# Nanobody design against flagellar FliJ

The target is FliJ from Eubacteriales, a helical protein of the bacterial flagellar export machinery.

Target sequence: MKLFKFSMQKILDYKEDIQKNESKILKEMKAHHKELTDELDYLIAKYNSYKKRHAQRCIEGIMANQVVVDKSYILSLQNDINIKLNEIRRSEMNIEAQIRKLTKIKTEKASIERLKEKEFTEYEFQEQKENEIFINEFVSNTSQKSS

Starting nanobody: QVQLQESGGGLVMTGGSLRLSCAVSGRTLSSFSLAWFRQAPGKEREFVSGMYLIVGRTYSADSVKDRFTISRDKTKNTVYLQMNSLKPEDTAVYYCAALPRRRVLPDYPGGSDDYWGQGTQVTVSS

This is the structural model for those sequences.
């Protein structure tokens, strides 16, 4: 009786190692995304706060030069927000690409795992066949001694 | 195209809970920002809660962030809004929206490429 050995075990182990490394990279990409979205939250808070202050000054009375200053700053914040949104979109595209890469690795690993299952099934069949031959020979020899 | 269908609205007592569902069909959601909005009678539509779909990170309006939770079931292509500790001021029609390549700003006026559901009524009685 032989121990089962899978012919492609080294390739399977290699795929598992790659999967682990690429998963770590994905985790880092998600952390970067969080940093970007935290920065966006800060910019949005500044934008909302300044708009409220501008609206209040308009109610209380505002000079024409202050209107220009306020609107210029609001436009500056809108531009910063748009830049950050683009950075977030790029980060999401990179994350999506990394997920596709991981999915491909998982699919390749699953194919090798199916081959391992086939080899194990064949191993079990050969073990059963050898056991049946042994039992038949034992029964036959025992019957001859009885006669 | 993307189609959105809300469900789960109804009448509930103050302090109660409801879970709204937004079923999404059509294109893959990873390229959209998904958000819930609400509109009470006589008021402008306001942002409630949203999600960066690719990473699952969520964000909510300050008025609801301790009470409402947005979540996703990828296998059903469904996004949920769990609303706890409901108050009469939460009474509104709730809309689910898919916004291509946009984070939702609190004063977002909407765009021509947005997809909106038909809305589901939530009524909170005292």
């Amino acid at each position: 009786m032989k121990l089962f050995k899978f012919s492609m075990q080294k390739i399977l182990d290699y795929k598992e190692d790659i999967q682990k490394n690429e998963s770590k990279i994905l985790k880092e990409m998600k952390a970067h995304h969080k940093e970007l979205t935290d920065e966006l939250d800060y910019l949005i808070a500044k934008y909302n706060s300044y708009k409220k202050r501008h609206a209040q000054r308009c109610i209380e009375g505002i000079m024409a030069n202050q209107v220009v200053v306020d609107k210029s700053y609001i436009l500056s914040l809108q531009n910063d927000i748009n830049i950050k949104l683009n950075e977030i979109r790029r980060s999401e595209m990179n994350i999506e690409a990394q997920i596709r890469k991981l999915t491909k690795i998982k699919t390749e690993k699953a194919s090798i795992e199916r081959l391992k299952e086939k080899e194990f099934t064949e191993y079990e069949f050969q073990e059963q066949k050898e056991n049946e031959i042994f039992i038949n020979e034992f029964v036959s020899n025992t019957s001859q001694k009885s006669s | 195209q993307v189609q959105l269908q809300e469900s789960g609205g109804g009448l509930v007592m103050t302090g109660g809970s409801l879970r709204l569902s937004c079923a999404v069909s059509g294109r893959t959601l990873s390229s959209f920002s998904l958000a819930w909005f609400r509109q009470a009678p006589g008021k402008e539509r306001e942002f409630v809660s949203g999600m960066y779909l690719i990473v699952g990170r969520t964000y909510s309006a300050d008025s609801v962030k301790d009470r409402f939770t947005i979540s996703r079931d990828k296998t059903k292509n469904t996004v949920y809004l769990q609303m706890n500790s409901l108050k009469p001021e939460d009474t509104a029609v709730y809309y689910c929206a898919a916004l291509p390549r946009r984070r939702v700003l609190p004063d977002y006026p909407g765009g021509s490429d947005d997809y909106w559901g038909q809305g589901t009524q939530v009524t909170v009685s005292s």

The site spans two helical stretches of the target, roughly K30 to K51 and I81 to R100, where hydrophobic side chains lie among many charged ones. All structures and binding outcomes here are in silico predictions, and none was measured.

Numbering is sequential along each chain, with no antibody scheme applied. Each mutant was built from and compared with the reference, the best design up to that point. Replacements always refer to the nanobody.

## CDR2 and its flanking loops

Y52->T + R101->D was predicted to weaken binding greatly. In CDR2, Y52 had packed against target H33 and T37, while R101 in CDR3 lay against target R89 and made a backbone hydrogen bond to it. The mutant had no reliable pose, and threonine's short reach or the reversed charge could have been responsible.

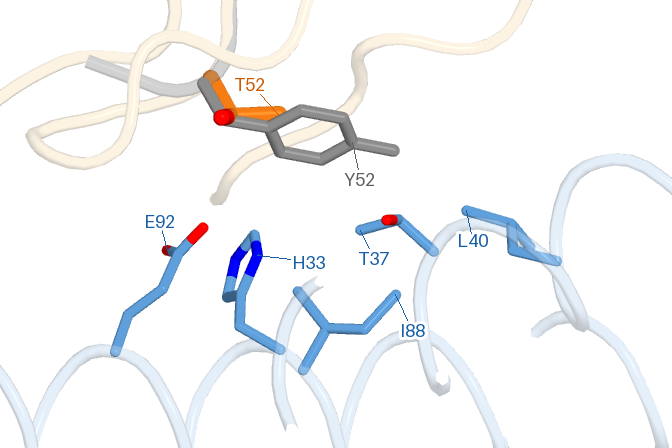
Y52->T overlaid on the reference pose near target H33 and T37, with the old side chain gray, the new one orange and target residues blue. Here and below, any dashes link polar atoms that lie close in one sampled model; the text goes by what most predictions agree on, which may be fewer bonds.

S30->D + Y52->W weakened predicted binding. Tryptophan kept the contacts with target H33 and T37 and reached L40 and I88 as well. In CDR1, however, S30 had hydrogen-bonded to target E96, which aspartate only grazed. Losing that bond and bringing two acids together may have outweighed the extra packing.

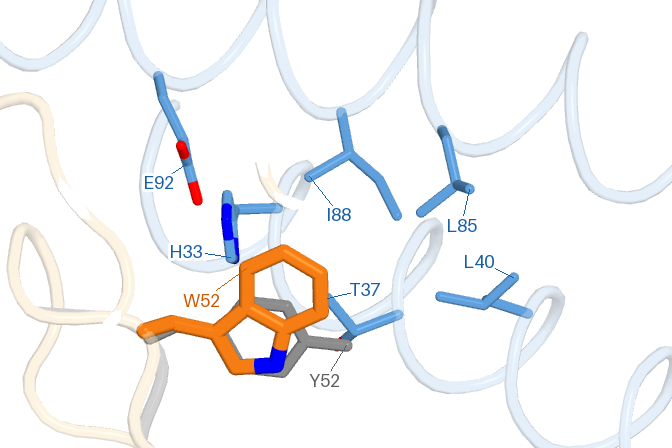
Y52->W among target H33, T37, L40 and I88.

With Y52->F + R102->K, modelled binding was much weaker. No dependable pose emerged, although both replacements were conservative. R102 in CDR3 had only brushed target R89, which suggested a role for the tyrosine hydroxyl, but Y52's packing contacts did not explain one.

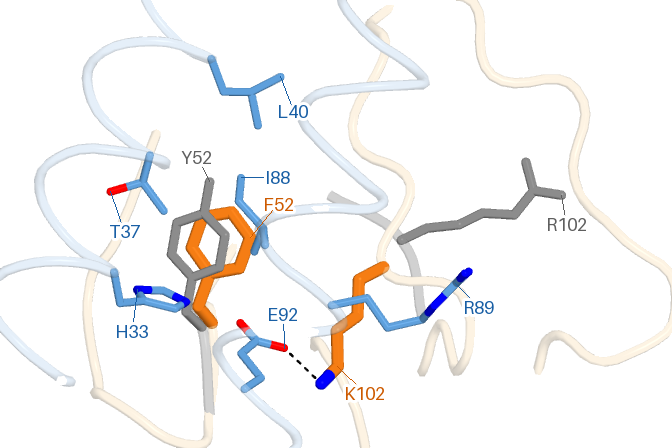
Y52->F + R102->K with target H33, T37 and R89.

Y52->L + P106->D was expected to weaken binding sharply. The mutant could not be placed with confidence. It lacked the ring against target H33 and put a charge where P106 in CDR3 had packed on target I44, probably a poor partner for an acid.

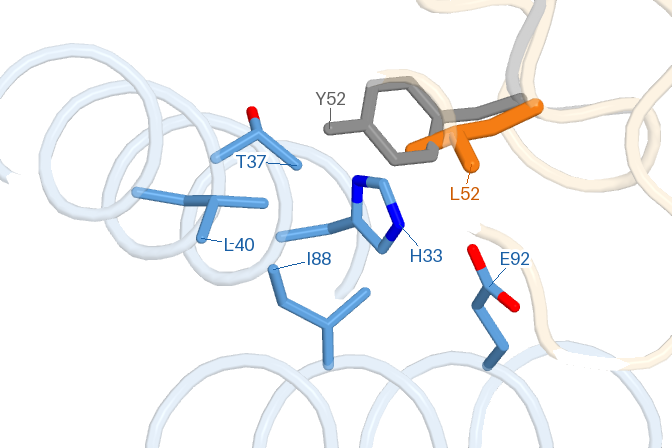
Y52->L laid onto the reference pose beside target H33 and T37.

A large predicted weakening also followed Y52->L + L105->A. The pose was again uncertain. L105 had hardly met target I44, so suspicion fell on leucine as a substitute for the flat ring, though L105 might also have supported CDR3.

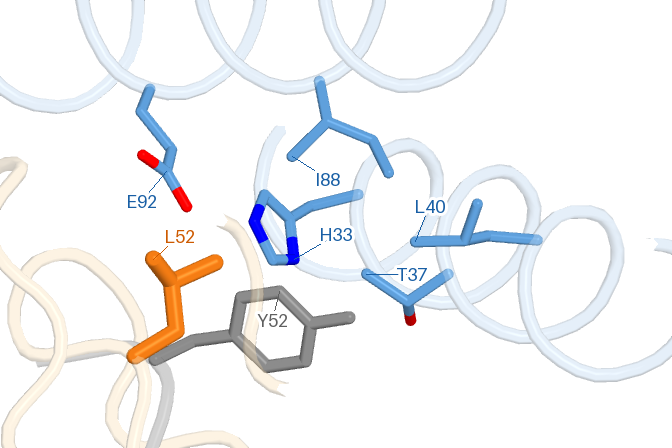
Y52->L superimposed on the reference near target H33, T37 and I88.

Y52->V + R101->N left computed binding far weaker. No convincing complex formed. Both side chains were shorter, so the packing on target H33 and T37 and on target R89 may have suffered together.

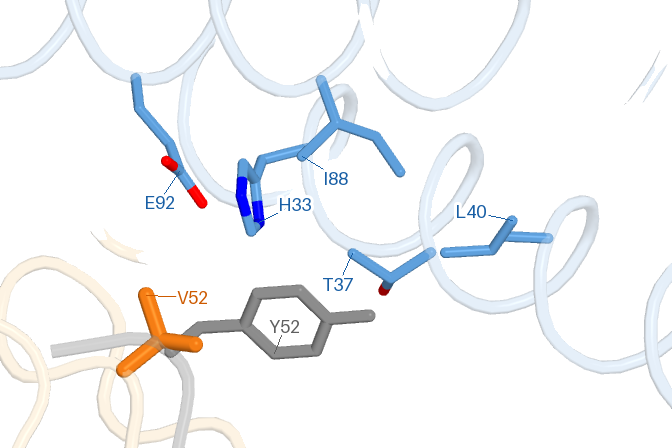
Y52->V with target H33, T37 and L40.

## Charged contacts and hydrophobic packing in CDR2 and CDR3

R57->G + D107->N was predicted to weaken binding severely. R57 in CDR2 had formed salt bridges with target D38 and D41 and hydrogen bonds to T37 and the K34 backbone, despite the nearby positive charge of K34. D107 in CDR3 had paired with target K51. Neutral residues could not make those bridges, which plausibly explained the lack of a settled pose.

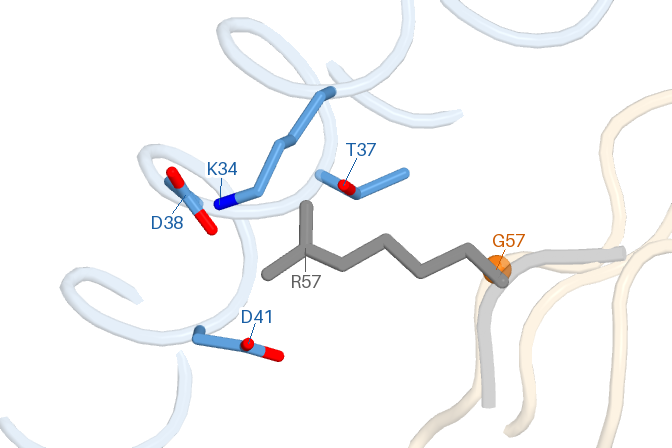
R57->G beside target K34, T37, D38 and D41.

For Y52->F + D107->L, the prediction was much weaker binding. The pose was unreliable. Leucine offered no charge to target K51, and position 52 again lacked its hydroxyl, so the two effects could not be separated.

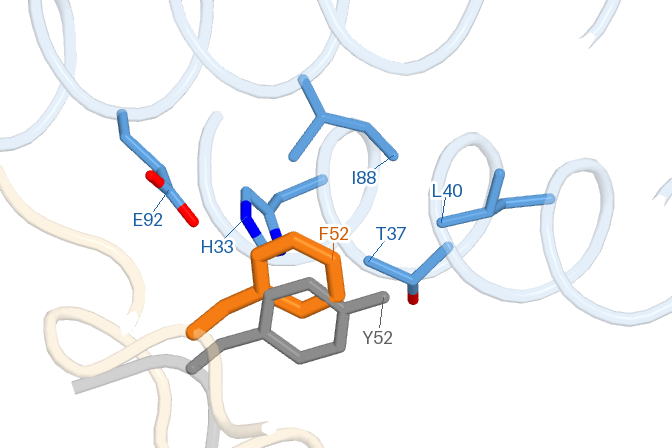
Y52->F near target H33, T37 and E92.

S31->D + I54->V weakened modelled binding markedly. S31 in CDR1 had no stable target contact, whereas I54 in CDR2 had packed against target E92, I95 and E96. Valine may have been too short, or the new acid unwelcome near those glutamates, but no trustworthy pose was available to tell.

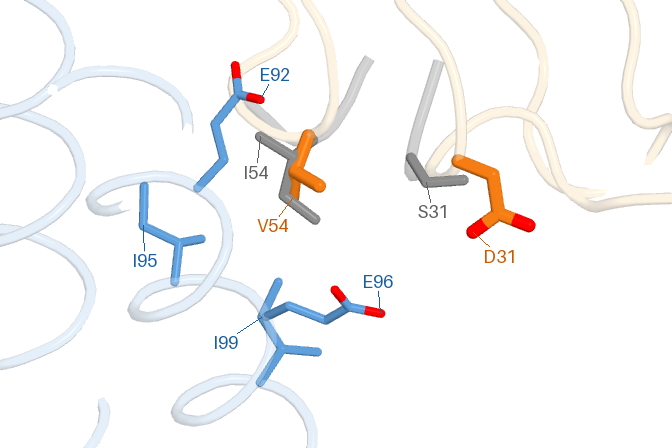
S31->D + I54->V overlaid on the reference pose with target E92, I95, E96 and I99.

## CDR1 and CDR3 along the second helical stretch

S30->R + P100->F was predicted to strengthen binding, and the mutant became the reference. Arginine gave up serine's hydrogen bond and only skimmed target E96. P100 in CDR3 had made no lasting contact, but phenylalanine packed on target R89, whose long chain and flat tip can suit a ring. Elsewhere, nanobody R103 gained packing on target I44, and D107 a hydrogen bond to target Y47. A better-seated CDR3 was a plausible cause, though neither replacement was tried alone.

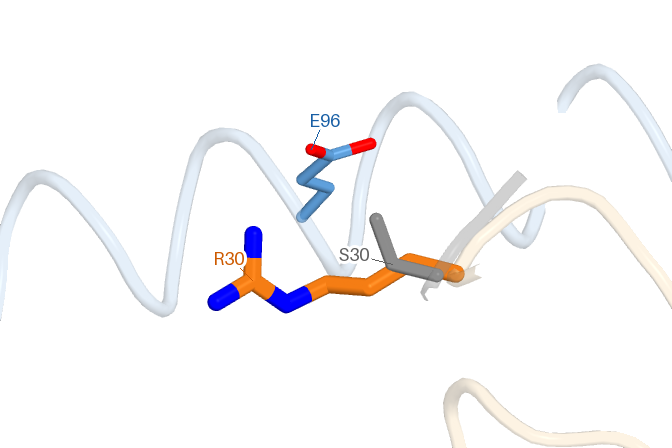
S30->R next to target E96.

Predicted binding strengthened with F32->Y + R102->P, and both replacements were carried into the new reference. F32 in CDR1 had lacked a steady contact, while tyrosine lay against target R89. R102 had by then packed on R89 and formed a salt bridge with target E92. Proline lost the bridge but nestled against target L85, I88, R89 and E92. Broader nonpolar packing, perhaps with a stiffer loop, appeared to be worth more than the ion pair.

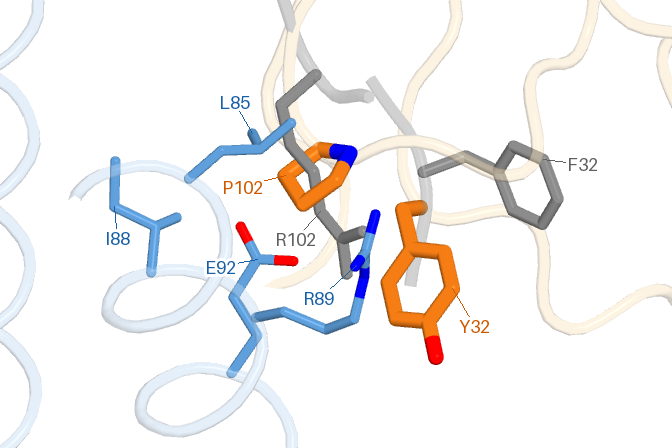
F32->Y + R102->P with target L85, I88, R89 and E92.

## Contacts across both helical stretches

I54->W + R103->K was expected to weaken binding substantially. I54 now touched target I99 as well as E92, I95 and E96, while R103 packed on target L40 and I44 and paired with D41. The mutant found no firm pose. Tryptophan may have been too bulky, and lysine kept the charge without arginine's broad, flat end.

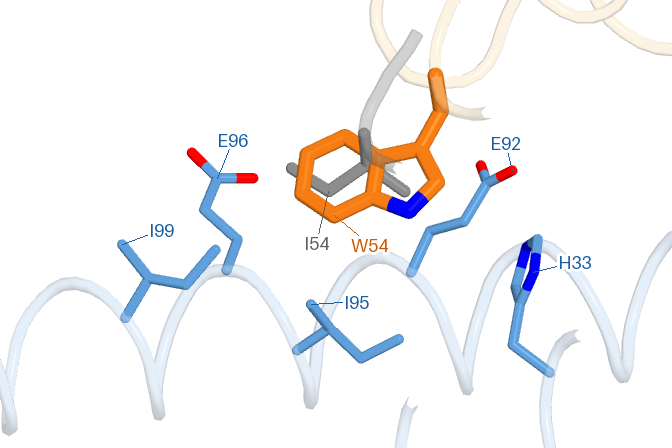
I54->W among target E92, I95, E96 and I99.

Y52->M + I54->W gave far weaker computed binding. Its placement was uncertain. A flexible chain replaced the ring against target H33 and T37, and a large ring replaced the compact contact with target I95, possibly disturbing CDR2's fit on both helices.

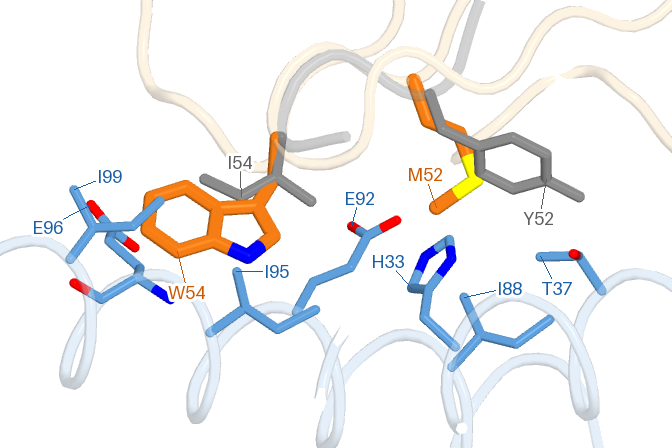
Y52->M + I54->W laid onto the reference pose near target H33, T37, I95 and I99.

Y52->N + V55->F was predicted to weaken binding considerably. Asparagine hydrogen-bonded to target E92 but abandoned H33 and T37. In CDR2, V55 had packed on target H33, and phenylalanine added K30 and I95. Meanwhile, nanobody I54 lost target I95 and I99, and P102 lost R89. The new contacts seemed to come at the expense of the established fit.

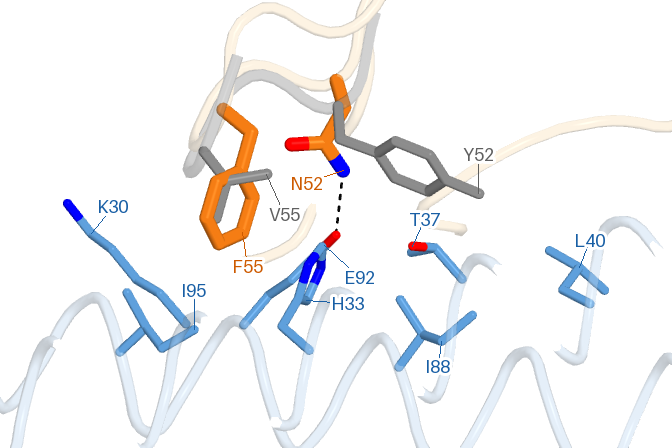
Y52->N + V55->F with target K30, H33, E92 and I95.

Modelled binding weakened steeply with Y52->F + R57->K. No credible pose resulted. In this reference R57 retained only its hydrogen bond to target T37, which lysine might not have reproduced, and the missing tyrosine hydroxyl remained another candidate.

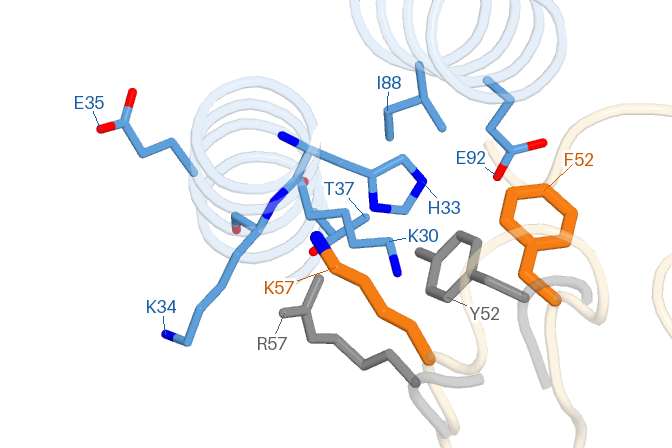
Y52->F + R57->K superimposed on the reference beside target H33, K34 and T37.

Y32->N + Y52->F was also predicted to weaken binding greatly. The pose was unresolved. Asparagine removed the ring that had rested on target R89, but every mutant carrying F52 had fared similarly, so position 32 could not be singled out.

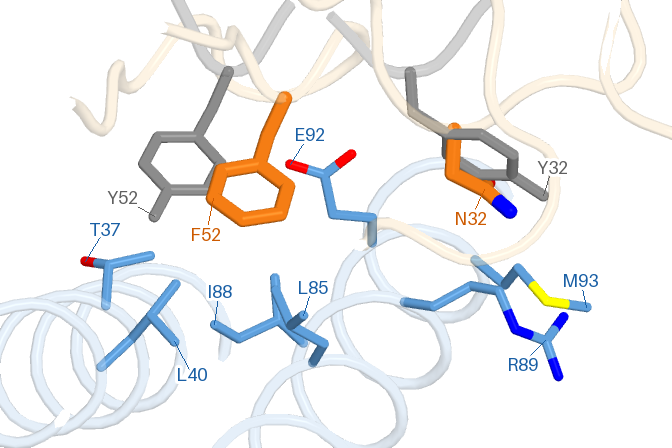
Y32->N + Y52->F near target T37, R89 and E92.

I54->V + R103->P produced a large weakening of expected binding. No secure pose was found. Valine shortened the side chain facing target I95 and I99, while proline could neither pair with target D41 nor, probably, span L40 and I44.

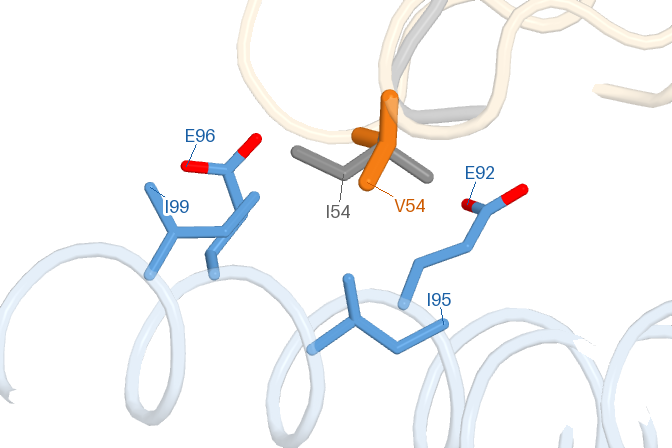
I54->V facing target E92, I95, E96 and I99.

With V55->W + D107->W, binding was predicted to be far weaker. The mutant had no well-defined pose. Tryptophan may have crowded the position beside target H33, and at 107 it removed the carboxylate that had engaged target Y47 and K51.

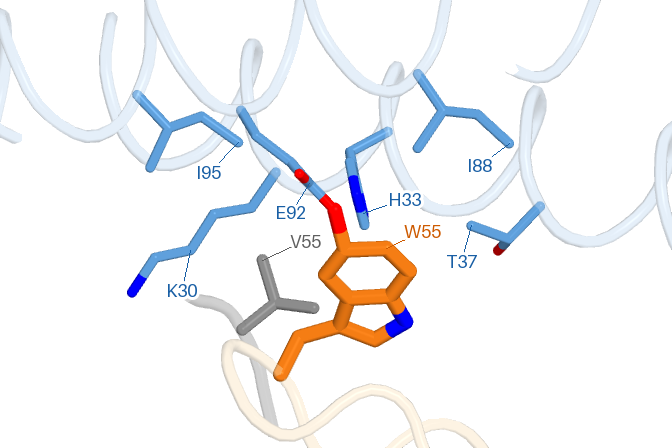
V55->W with target K30, H33 and I95.

## The whole interface

The best design carried S30->R + F32->Y + P100->F + R102->P. It was predicted to bind far more strongly than the start, with moderate confidence in the modelled interface.

Final nanobody: QVQLQESGGGLVMTGGSLRLSCAVSGRTLRSYSLAWFRQAPGKEREFVSGMYLIVGRTYSADSVKDRFTISRDKTKNTVYLQMNSLKPEDTAVYYCAALFRPRVLPDYPGGSDDYWGQGTQVTVSS

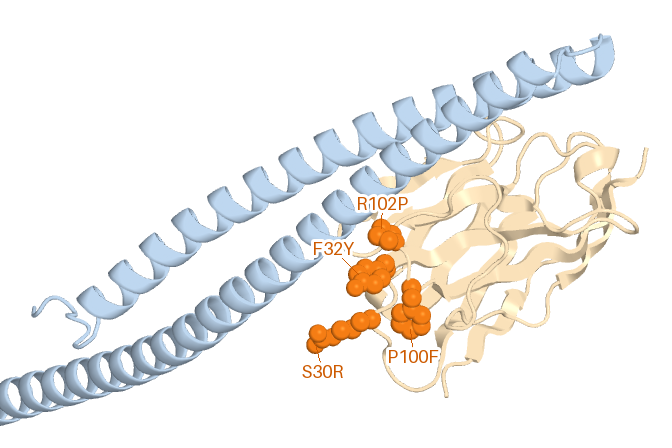
The final complex, with the target pale blue, the nanobody pale orange and side chains that differ from the start as orange spheres.

Because replacements came in pairs, preferences at single positions remained inferences. In CDR2, the predictions favored tyrosine at 52 and valine at 55 against target H33, isoleucine at 54 against target I95 and I99, and arginine at 57 bonding to target T37. In CDR3, they favored arginine at 103 across target L40, D41 and I44, and aspartate at 107 for target Y47 and K51. Nanobody L105 added packing on target I81.

Around target L85, I88 and R89, the predictions favored ring-shaped side chains: proline at 102 and tyrosine at 32. F100 and R30 came with a predicted gain, but F100 kept no steady contact in the final model and R30 sat near the like charge of target R100, so their roles were less clear.

The predictions disfavored mutants that replaced Y52, even with phenylalanine, resized I54, enlarged V55, exchanged R57 or R103, or removed the charge of D107.